# Reading a nanobody interface with Rpo11, substitution by substitution

The target is DNA-directed RNA polymerase subunit Rpo11, from unclassified Euryarchaeota.

Target sequence: MPVKVLQQDKTELRVRFIGESHTSLQVLRERLNSDKGVDYANYFPGHPDLDEPEFFIRTNKGVDPAKLLKKLLSDIQGDYTALKI

Starting nanobody, numbered sequentially along its chain: EVQLVESGGGLVEAGGSLRLSCVASGLTISDIMMAWFRQVPGQEREFVSHILDFLDYTYYADSVKGRFTISRDNAKNAMYLQMNELKPDDTAVYYCAADDDPDNDYVGEEAFNFWGQGTQVTVSS

This is the structural model for those sequences.
Amino acid sequence: MPVKVLQQDKTELRVRFIGESHTSLQVLRERLNSDKGVDYANYFPGHPDLDEPEFFIRTNKGVDPAKLLKKLLSDIQGDYTALKI
Amino acid sequence: EVQLVESGGGLVEAGGSLRLSCVASGLTISDIMMAWFRQVPGQEREFVSHILDFLDYTYYADSVKGRFTISRDNAKNAMYLQMNELKPDDTAVYYCAADDDPDNDYVGEEAFNFWGQGTQVTVSS
């Protein structure tokens, strides 16, 4: 899953997902916003002149946004793999 | 058994450079968060930097940003800290730490279950 970091801070991460569907991004958004370590997360499809949507994540104090994102992406991938049995 | 072994510490003059190494055994460092902490006797451990094999993600404390560079070599199962423009305030014992729990998203000192014994860095003025 290609992901490009656009901005990072202690509790904030802005990324661009390359080649991901809106359905996949909506699943990620719901999981992020259900996580107790997340203050706010959403994706932005961008201006009509922009081709690449961005995802913003702000975490609560002490929670690393990149580590949290990795955890949730791994969970999503694991669910997908389990369905392929 | 998991072991983290730091090396590369020593005495250096202010403005100098050192490179710390952390070699892991019993634990594969790819896919987990690795970190450097430092401690001055009588003070709490201070976060220095961490690295995650995800997004080429690195993060630095403000006090070392621009002077220190964290890296890893997955083939050697090793993490490094290149320390440039060293200051007397950088004098401390430097610890390598690892968090192998994929479900843990905290990054405070308590998040790391494996620690090295530390290597002394002394910067003379």
């Amino acid at each position: 899953m290609p992901v490009k970091v656009l901005q990072q801070d202690k509790t904030e991460l802005r990324v661009r997902f390359i080649g991901e569907s809106h359905t996949s991004l909506q699943v990620l958004r719901e999981r992020l916003n259900s996580d107790k370590g997340v203050d706010y997360a959403n994706y932005f499809p961008g201006h009509p002149d922009l081709d690449e949507p961005e995802f913003f994540i702000r975490t609560n104090k002490g929670v690393d946004p990149a580590k949290l994102l990795k955890k949730l992406l791994s969970d999503i991938q694991g669910d997908y793999t389990a369905l392929k049995i | 058994e998991v072991q983290l072994v730091e090396s590369g510490g020593g005495l250096v003059e202010a403005g100098g450079s050192l490179r710390l190494s952390c070699v892991a055994s019993g634990l594969t460092i790819s896919d987990i968060m690795m970190a450097w902490f430092r401690q001055v006797p009588g003070q709490e451990r201070e976060f220095v930097s961490h690295i995650l094999d995800f997004l080429d993600y690195t993060y630095y404390a403000d006090s070392v940003k621009g002077r220190f560079t964290i890296s890893r070599d997955n083939a050697k199962n090793a993490m490094y800290l290149q320390m440039n423009e060293l200051k007397p305030d950088d004098t401390a014992v430097y610890y390598c730490a690892a968090d192998d729990d994929p479900d843990n998203d905290y990054v405070g000192e308590e998040a790391f279950n494996f620690w090295g014994q530390g290597t002394q860095v002394t910067v003379s003025s």

All structures and outcomes here are computed rather than measured, so real binding may differ.

## 1. Does D99G improve complementarity at the interface with the target?

Prediction: No, binding worsens. D99, in the nanobody's CDR3 loop, forms a salt bridge with the target's K67. Glycine removes the charge and makes the backbone more flexible, and either change could explain why this candidate cannot be placed reliably on the target. The starting design remains the baseline.

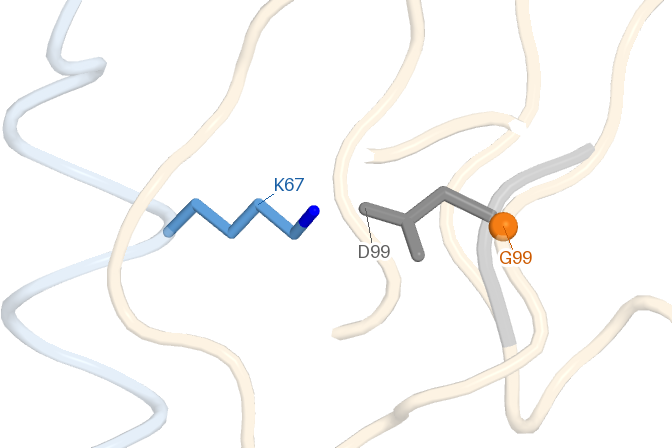
D99G laid onto the earlier pose near target K67, with the old side chain gray, the new one orange and target residues blue. Throughout, dashed lines are the polar contacts of just the one model drawn; the discussion ignores those that don't recur across predictions.

## 2. Would F54V tighten or loosen the grip on the target?

Prediction: Loosen it. The binder's F54, in CDR2, rests against A66, L69, K70 and L73 of a target helix. Valine is also hydrophobic, but probably too short to cover that patch. No dependable binding pose emerges, and F54 stays.

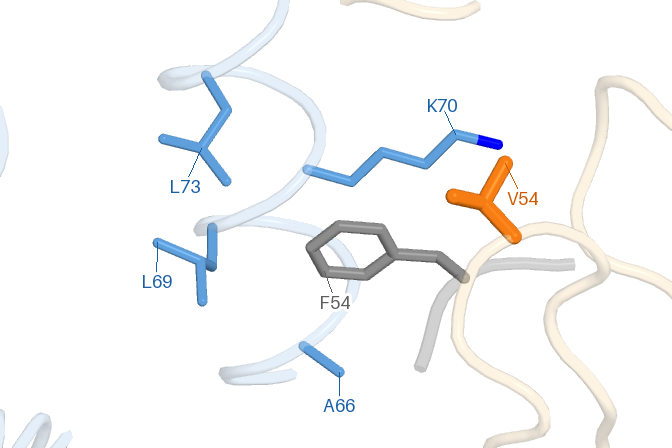
F54V laid onto the earlier pose, with target A66, L69, K70 and L73.

## 3. Would you expect D53N and D103N to loosen this binder's hold?

Prediction: Yes, it loosens. In CDR2, D53 only grazes the target's K70, while in CDR3, D103 sits near the similarly negative target D75. Asparagine should ease that repulsion at 103, but it also gives up any attraction between 53 and the lysine. The pose becomes uncertain, neither substitution can be singled out, and both are dropped.

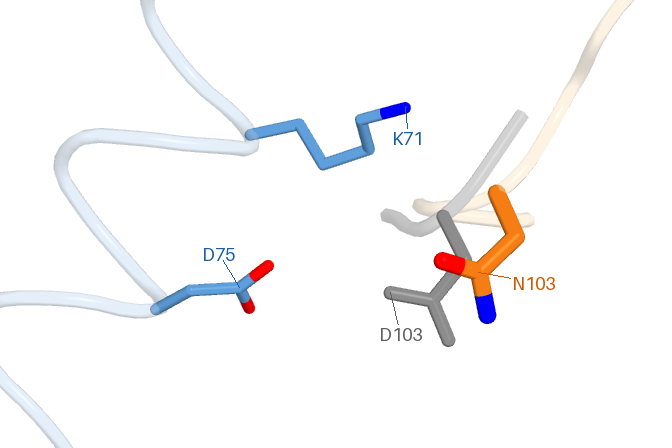
D103N laid onto the earlier pose, with target K71 and D75.

## 4. Do L55P, T58I and D105T make for a better fit?

Prediction: No, binding is essentially unchanged. In CDR2, P55 touches the target's V3 and V5 as leucine did, and I58 keeps the backbone hydrogen bond to target Q8.

In CDR3, T105 retains a backbone hydrogen bond with target D64 and contact with L68. It escapes repulsion from target D35, but loses V63 and trades a salt bridge with K71 for simple contact. With small shifts elsewhere, gains and losses may cancel. The baseline stands.

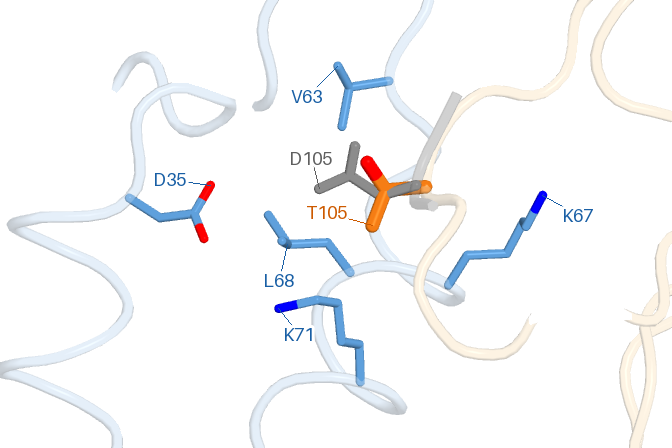
D105T with target D35, V63, K67, L68 and K71.

## 5. Would F54I tighten or loosen the grip?

Prediction: Loosen it. Isoleucine is larger than valine, yet it too leaves the binder without a trustworthy pose. A branched side chain seems a poor replacement for the flat ring lying against the target's A66, L69, K70 and L73. The baseline keeps F54.

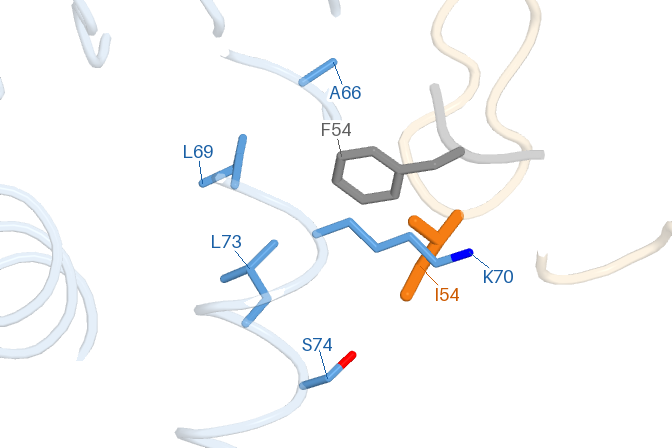
F54I with target A66, L69, K70 and L73.

## 6. Would you expect D53E and D99T to weaken the hold?

Prediction: Yes, it weakens, and the pose is uncertain. E53 keeps a negative charge on a longer side chain, where aspartate brushed the target's K70. T99 cannot make the salt bridge to target K67. Both candidates that remove D99 fare worse, which suggests its charge matters, though E53 may contribute here. Neither substitution is kept.

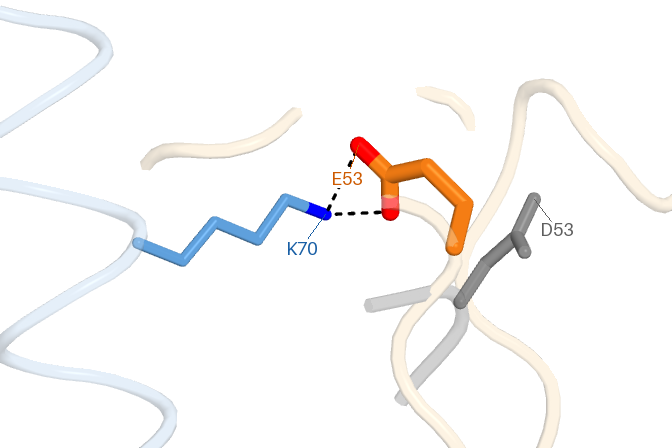
D53E beside target K70.

## 7. Do T58W and Y59F improve complementarity?

Prediction: No, binding stays about the same. Position 58 of CDR2 bonds to the target's Q8 through its backbone, which probably explains why even tryptophan is tolerated. F59 lacks tyrosine's hydroxyl but still lies against target K10, and it also reaches D9 in the same loop. The extra contact brings no clear gain, so the baseline is unchanged.

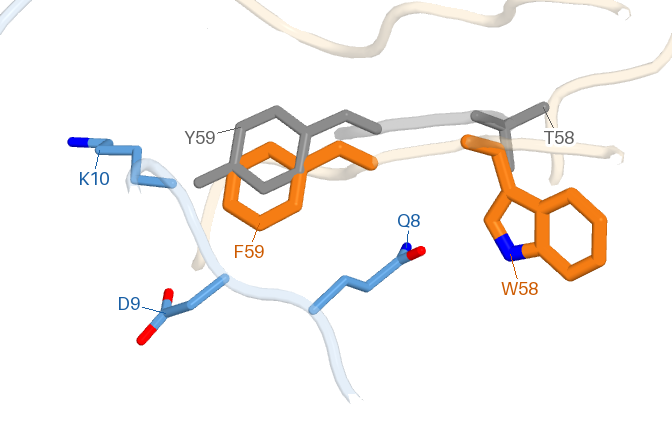
Y59F and T58W with target Q8, D9 and K10.

## 8. Would D101T make the grip tighter or looser?

Prediction: Looser, with no reliable pose. The binder's D101 has only a glancing contact with target K67, so the contacts do not explain this result. The aspartate may help shape CDR3 or attract the target's lysines from a distance. It stays in the baseline.

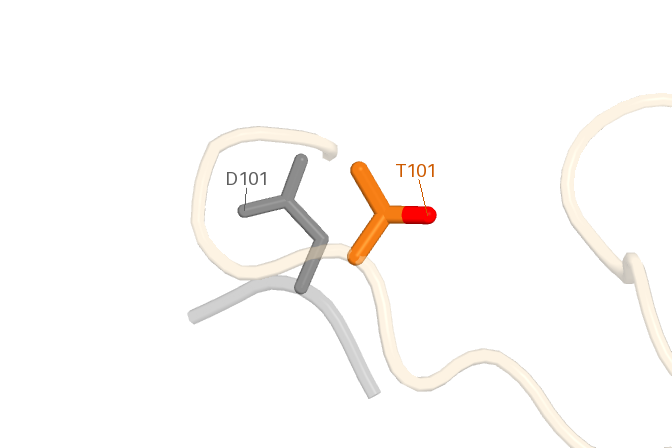
D101T, with no target residue close enough to be drawn.

## 9. Would you expect D103R and D105Y to loosen the hold?

Prediction: No, they tighten it greatly. Both CDR3 aspartates sat near negative target residues, D103 by D75 and D105 by D35. R103 turns its repulsion into a salt bridge with D75 and leans against target K71, despite their shared positive charge.

Y105 gives up the salt bridge to K71 but keeps the backbone bond with target D64. It hydrogen bonds to the target's D35 and the backbone of G37, and nestles among those residues, V63, K67, L68 and K71. Better charge matching and fuller packing probably both help, though their shares cannot be separated. This candidate becomes the baseline.

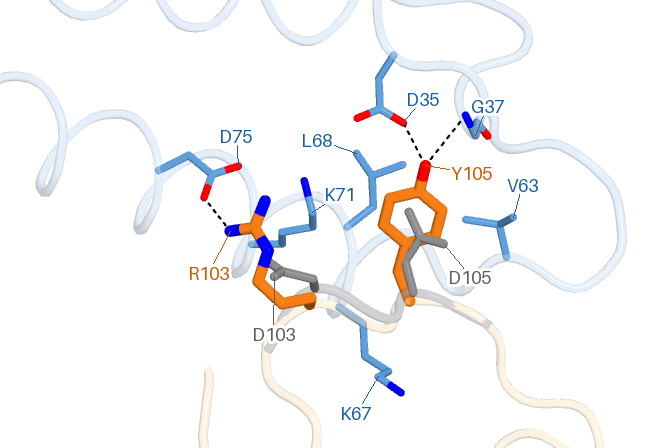
D105Y and D103R with target D35, G37, V63, K67, L68, K71 and D75.

## 10. Does D31M improve the fit to the target?

Prediction: No, binding is about the same. In the new baseline, D31 of CDR1 meets the target's K70 with a backbone hydrogen bond and a salt bridge. Methionine preserves only the backbone bond, so this salt bridge appears to be worth little. D31 is retained.

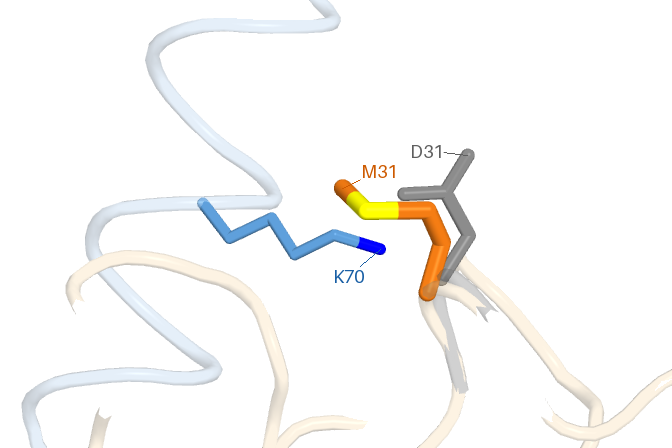
D31M beside target K70.

## 11. Would F54N, Y57F and Y106G tighten or loosen the grip?

Prediction: Loosen it sharply, leaving no credible pose. N54 puts a small polar group on the largely hydrophobic helix patch. F57 loses the hydroxyl that bonds to target D64, and G106 removes a CDR3 ring that touches target V63. The earlier results make the loss of F54 a likely contributor, but all three may matter. None is carried forward.

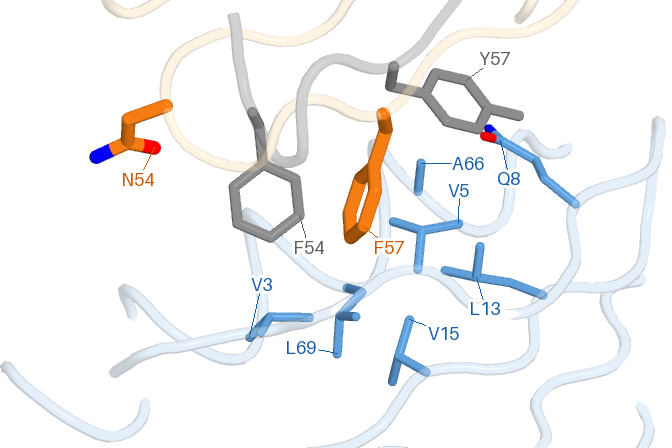
Y57F and F54N with target V3, V5, Q8, L13, A66 and L69.

## 12. Would you expect Y57I to loosen the binder's hold?

Prediction: No, it tightens it. In CDR2, Y57 contacts the target's Q8, D64 and A66 and hydrogen bonds to D64. Isoleucine keeps only Q8 and A66. The binder also loses the H50 hydrogen bond to target D64 and the D31 salt bridge to target K70.

These losses do not explain a gain, though a more compact side chain may sit more comfortably here. Y57I joins the baseline.

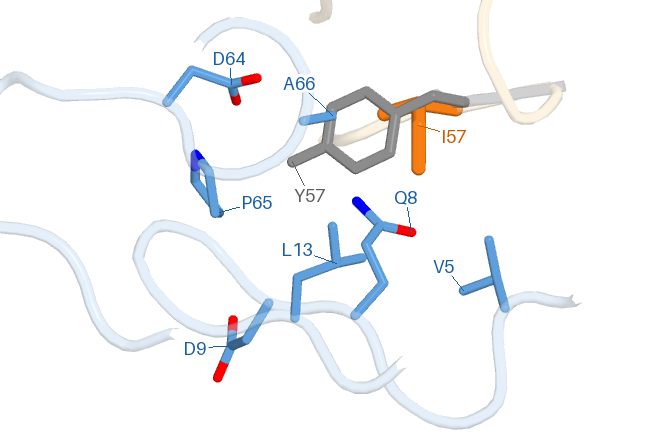
Y57I with target Q8, D64 and A66.

## 13. Does E110D improve complementarity?

Prediction: No, binding is effectively unchanged. Position 110 of CDR3 makes no consistent contact with the target as either glutamate or aspartate. Shortening the side chain while keeping its charge seems to make little difference, and the baseline keeps E110.

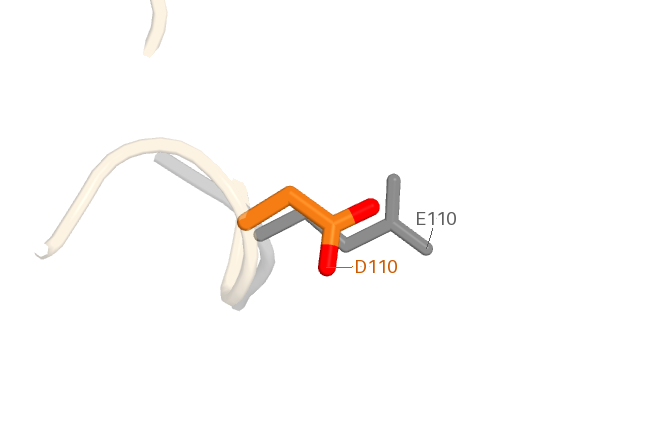
E110D, with no target residue near enough to show.

## 14. Would I57A and P102R tighten or loosen the grip?

Prediction: Loosen it. Alanine scarcely reaches the target's Q8 and A66, where isoleucine made solid contact. In CDR3, R102 merely skims target K71, as proline did, while adding positive charge near that lysine.

The binder regains the H50 bond to target D64, and its L55 reaches target L13, but T58 loses its backbone bond to Q8. Alanine may be too small, or the loop may miss proline's rigidity. Both substitutions are discarded.

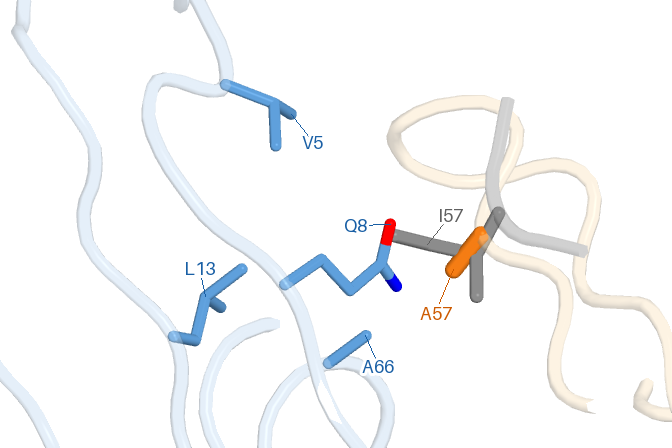
I57A with target V5, Q8, L13 and A66.

## 15. Would you expect F54I and Y59T to weaken the hold?

Prediction: Yes, severely. Both CDR2 rings go, one from the target's helix patch and the other from the loop at target D9 and K10, and the binder's placement becomes doubtful. F54I already fared worse alone, so this says little about T59. The baseline stays as it is.

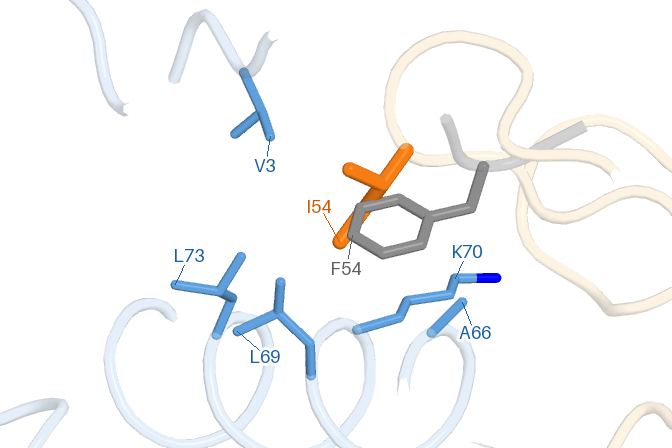
F54I with target V3, A66, L69, K70 and L73.

## 16. Does F54L improve the fit at the interface?

Prediction: No, binding becomes much worse, with no convincing pose. Leucine is hydrophobic and branches farther from the backbone than valine or isoleucine, yet it fails to replace phenylalanine too. The target surface at A66, L69, K70 and L73 seems to need the ring's breadth or flatness. F54 stays.

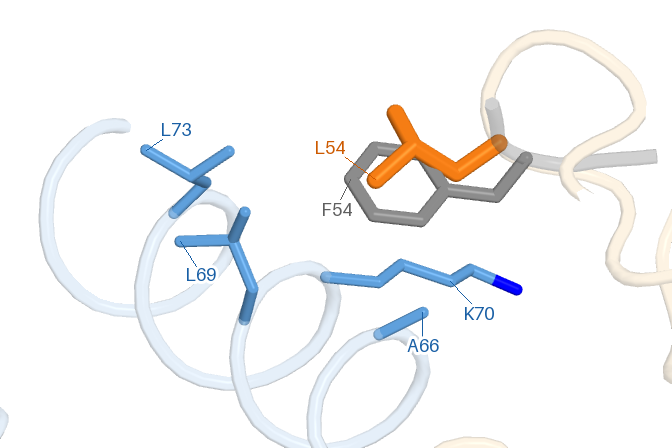
F54L with target A66, L69, K70 and L73.

## 17. Would V107Y tighten or loosen the grip?

Prediction: Loosen it. In CDR3, V107 rests against the target's D64 and shares a backbone hydrogen bond with G62. Tyrosine keeps both, adds a hydrogen bond to the G62 backbone, and spreads across target K10, T11, G62 and V63.

Meanwhile, the binder's L52 loses touch with target K67. The larger ring may nudge the binder out of position, but the contacts give no clear explanation. The baseline keeps valine.

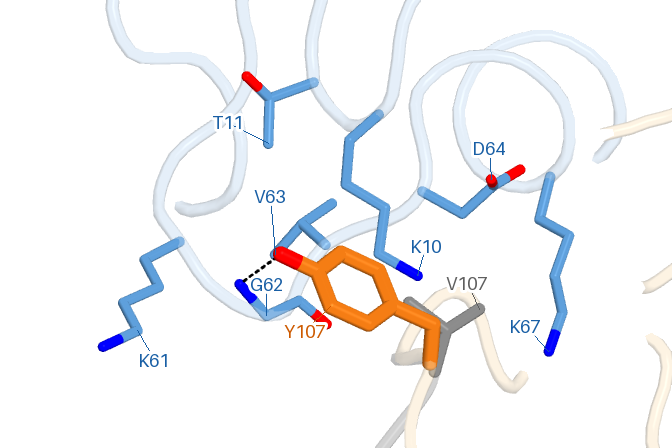
V107Y with target K10, T11, G62, V63 and D64.

## 18. Would you expect I57T, Y59H and A111G to loosen the hold?

Prediction: No, they tighten it. T57 is branched like isoleucine and still touches the target's Q8, giving up A66 while gaining a hydrogen bond to Q8. H59 keeps tyrosine's contacts with target D9 and K10 and adds a hydrogen bond to D64. Position 111 in CDR3 has no lasting target contact before or after.

Nearby, the binder's D53 gains a salt bridge to target K67, and its L52 shifts from target A66 to D64. The backbone bonds from binder D31 and T58 disappear. The new polar contacts plausibly outweigh those losses, though no substitution can take sole credit. All three enter the baseline.

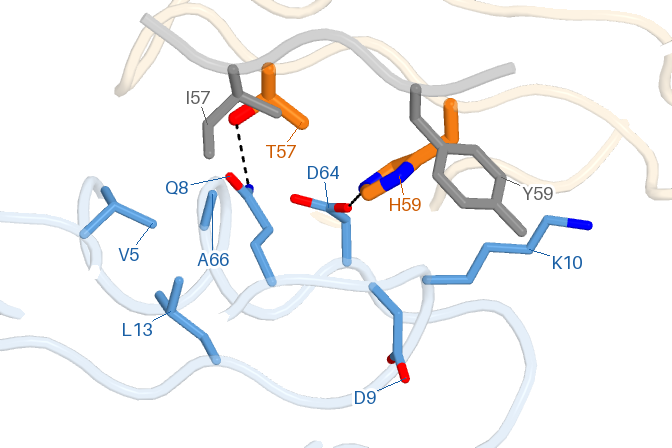
Y59H and I57T with target Q8, D9, K10, D64 and A66.

## 19. Do R103D and Y105T improve complementarity?

Prediction: No, binding worsens. D103 replaces the salt bridge to the target's D75 with repulsion. T105 keeps the backbone bond with target D64 and still touches K67, L68 and K71, but no longer reaches D35, G37 or V63.

The binder's D53 also loses its salt bridge to K67, and restored hydrogen bonds from its D31 and H50 apparently do not compensate. This supports the value of R103 and Y105 as a pair, and both remain.

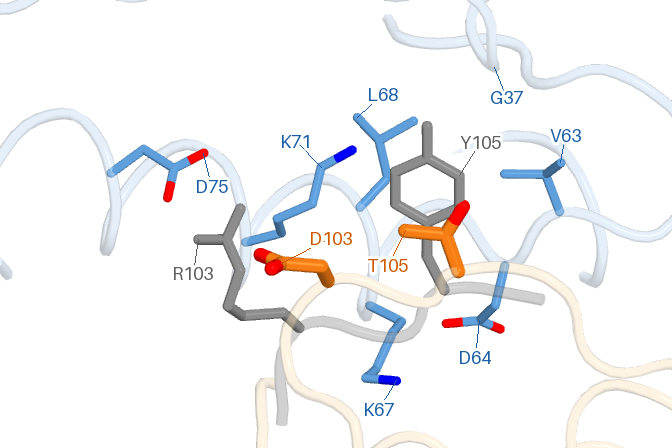
Y105T and R103D with target G37, V63, D64, K67, L68, K71 and D75.

## What this target wants from a binder

Candidate 18 is the best design overall, carrying Y57T, Y59H, D103R, D105Y and A111G relative to the start. It is predicted to bind far better than the starting nanobody, with a confidently modelled interface.

Final sequence: EVQLVESGGGLVEAGGSLRLSCVASGLTISDIMMAWFRQVPGQEREFVSHILDFLDTTHYADSVKGRFTISRDNAKNAMYLQMNELKPDDTAVYYCAADDDPRNYYVGEEGFNFWGQGTQVTVSS

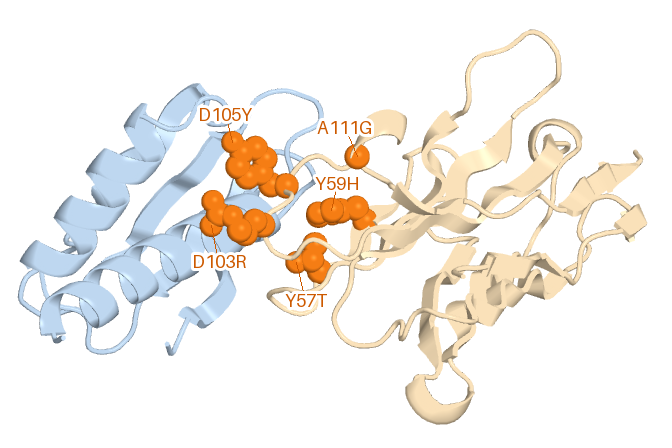
The final complex, with the target pale blue, the binder pale orange and the side chains that differ from the start shown as orange spheres.

CDR2 and CDR3 carry the interface. In CDR2, the predictions favor phenylalanine at 54, against the target's A66, L69 and K70. They favor a compact, branched residue at 57, ideally in the combination of T57 bonding to target Q8 and H59 bonding to target D64. The binder's D53 supplies a negative partner for target K67 and K70, while its L55 covers the hydrophobic target residues V3, V5 and L13.

In CDR3, the predictions favor arginine at 103, opposite target D75, together with tyrosine at 105, whose ring can fill the space by target V63 and L68 while its hydroxyl reaches D35. Backbone bonds from binder positions 105 and 107 to target D64 and G62 persist from start to finish.

The predictions argue against replacing F54 with an aliphatic residue, swapping D99 for glycine or D101 for threonine, enlarging V107 to tyrosine, or leaving acidic side chains facing the target's D35 and D75. Binder positions 31, 58 and 110 appear tolerant of the changes tried. Here, matching shape and local charge is a better guide to predicted binding than simply adding contacts.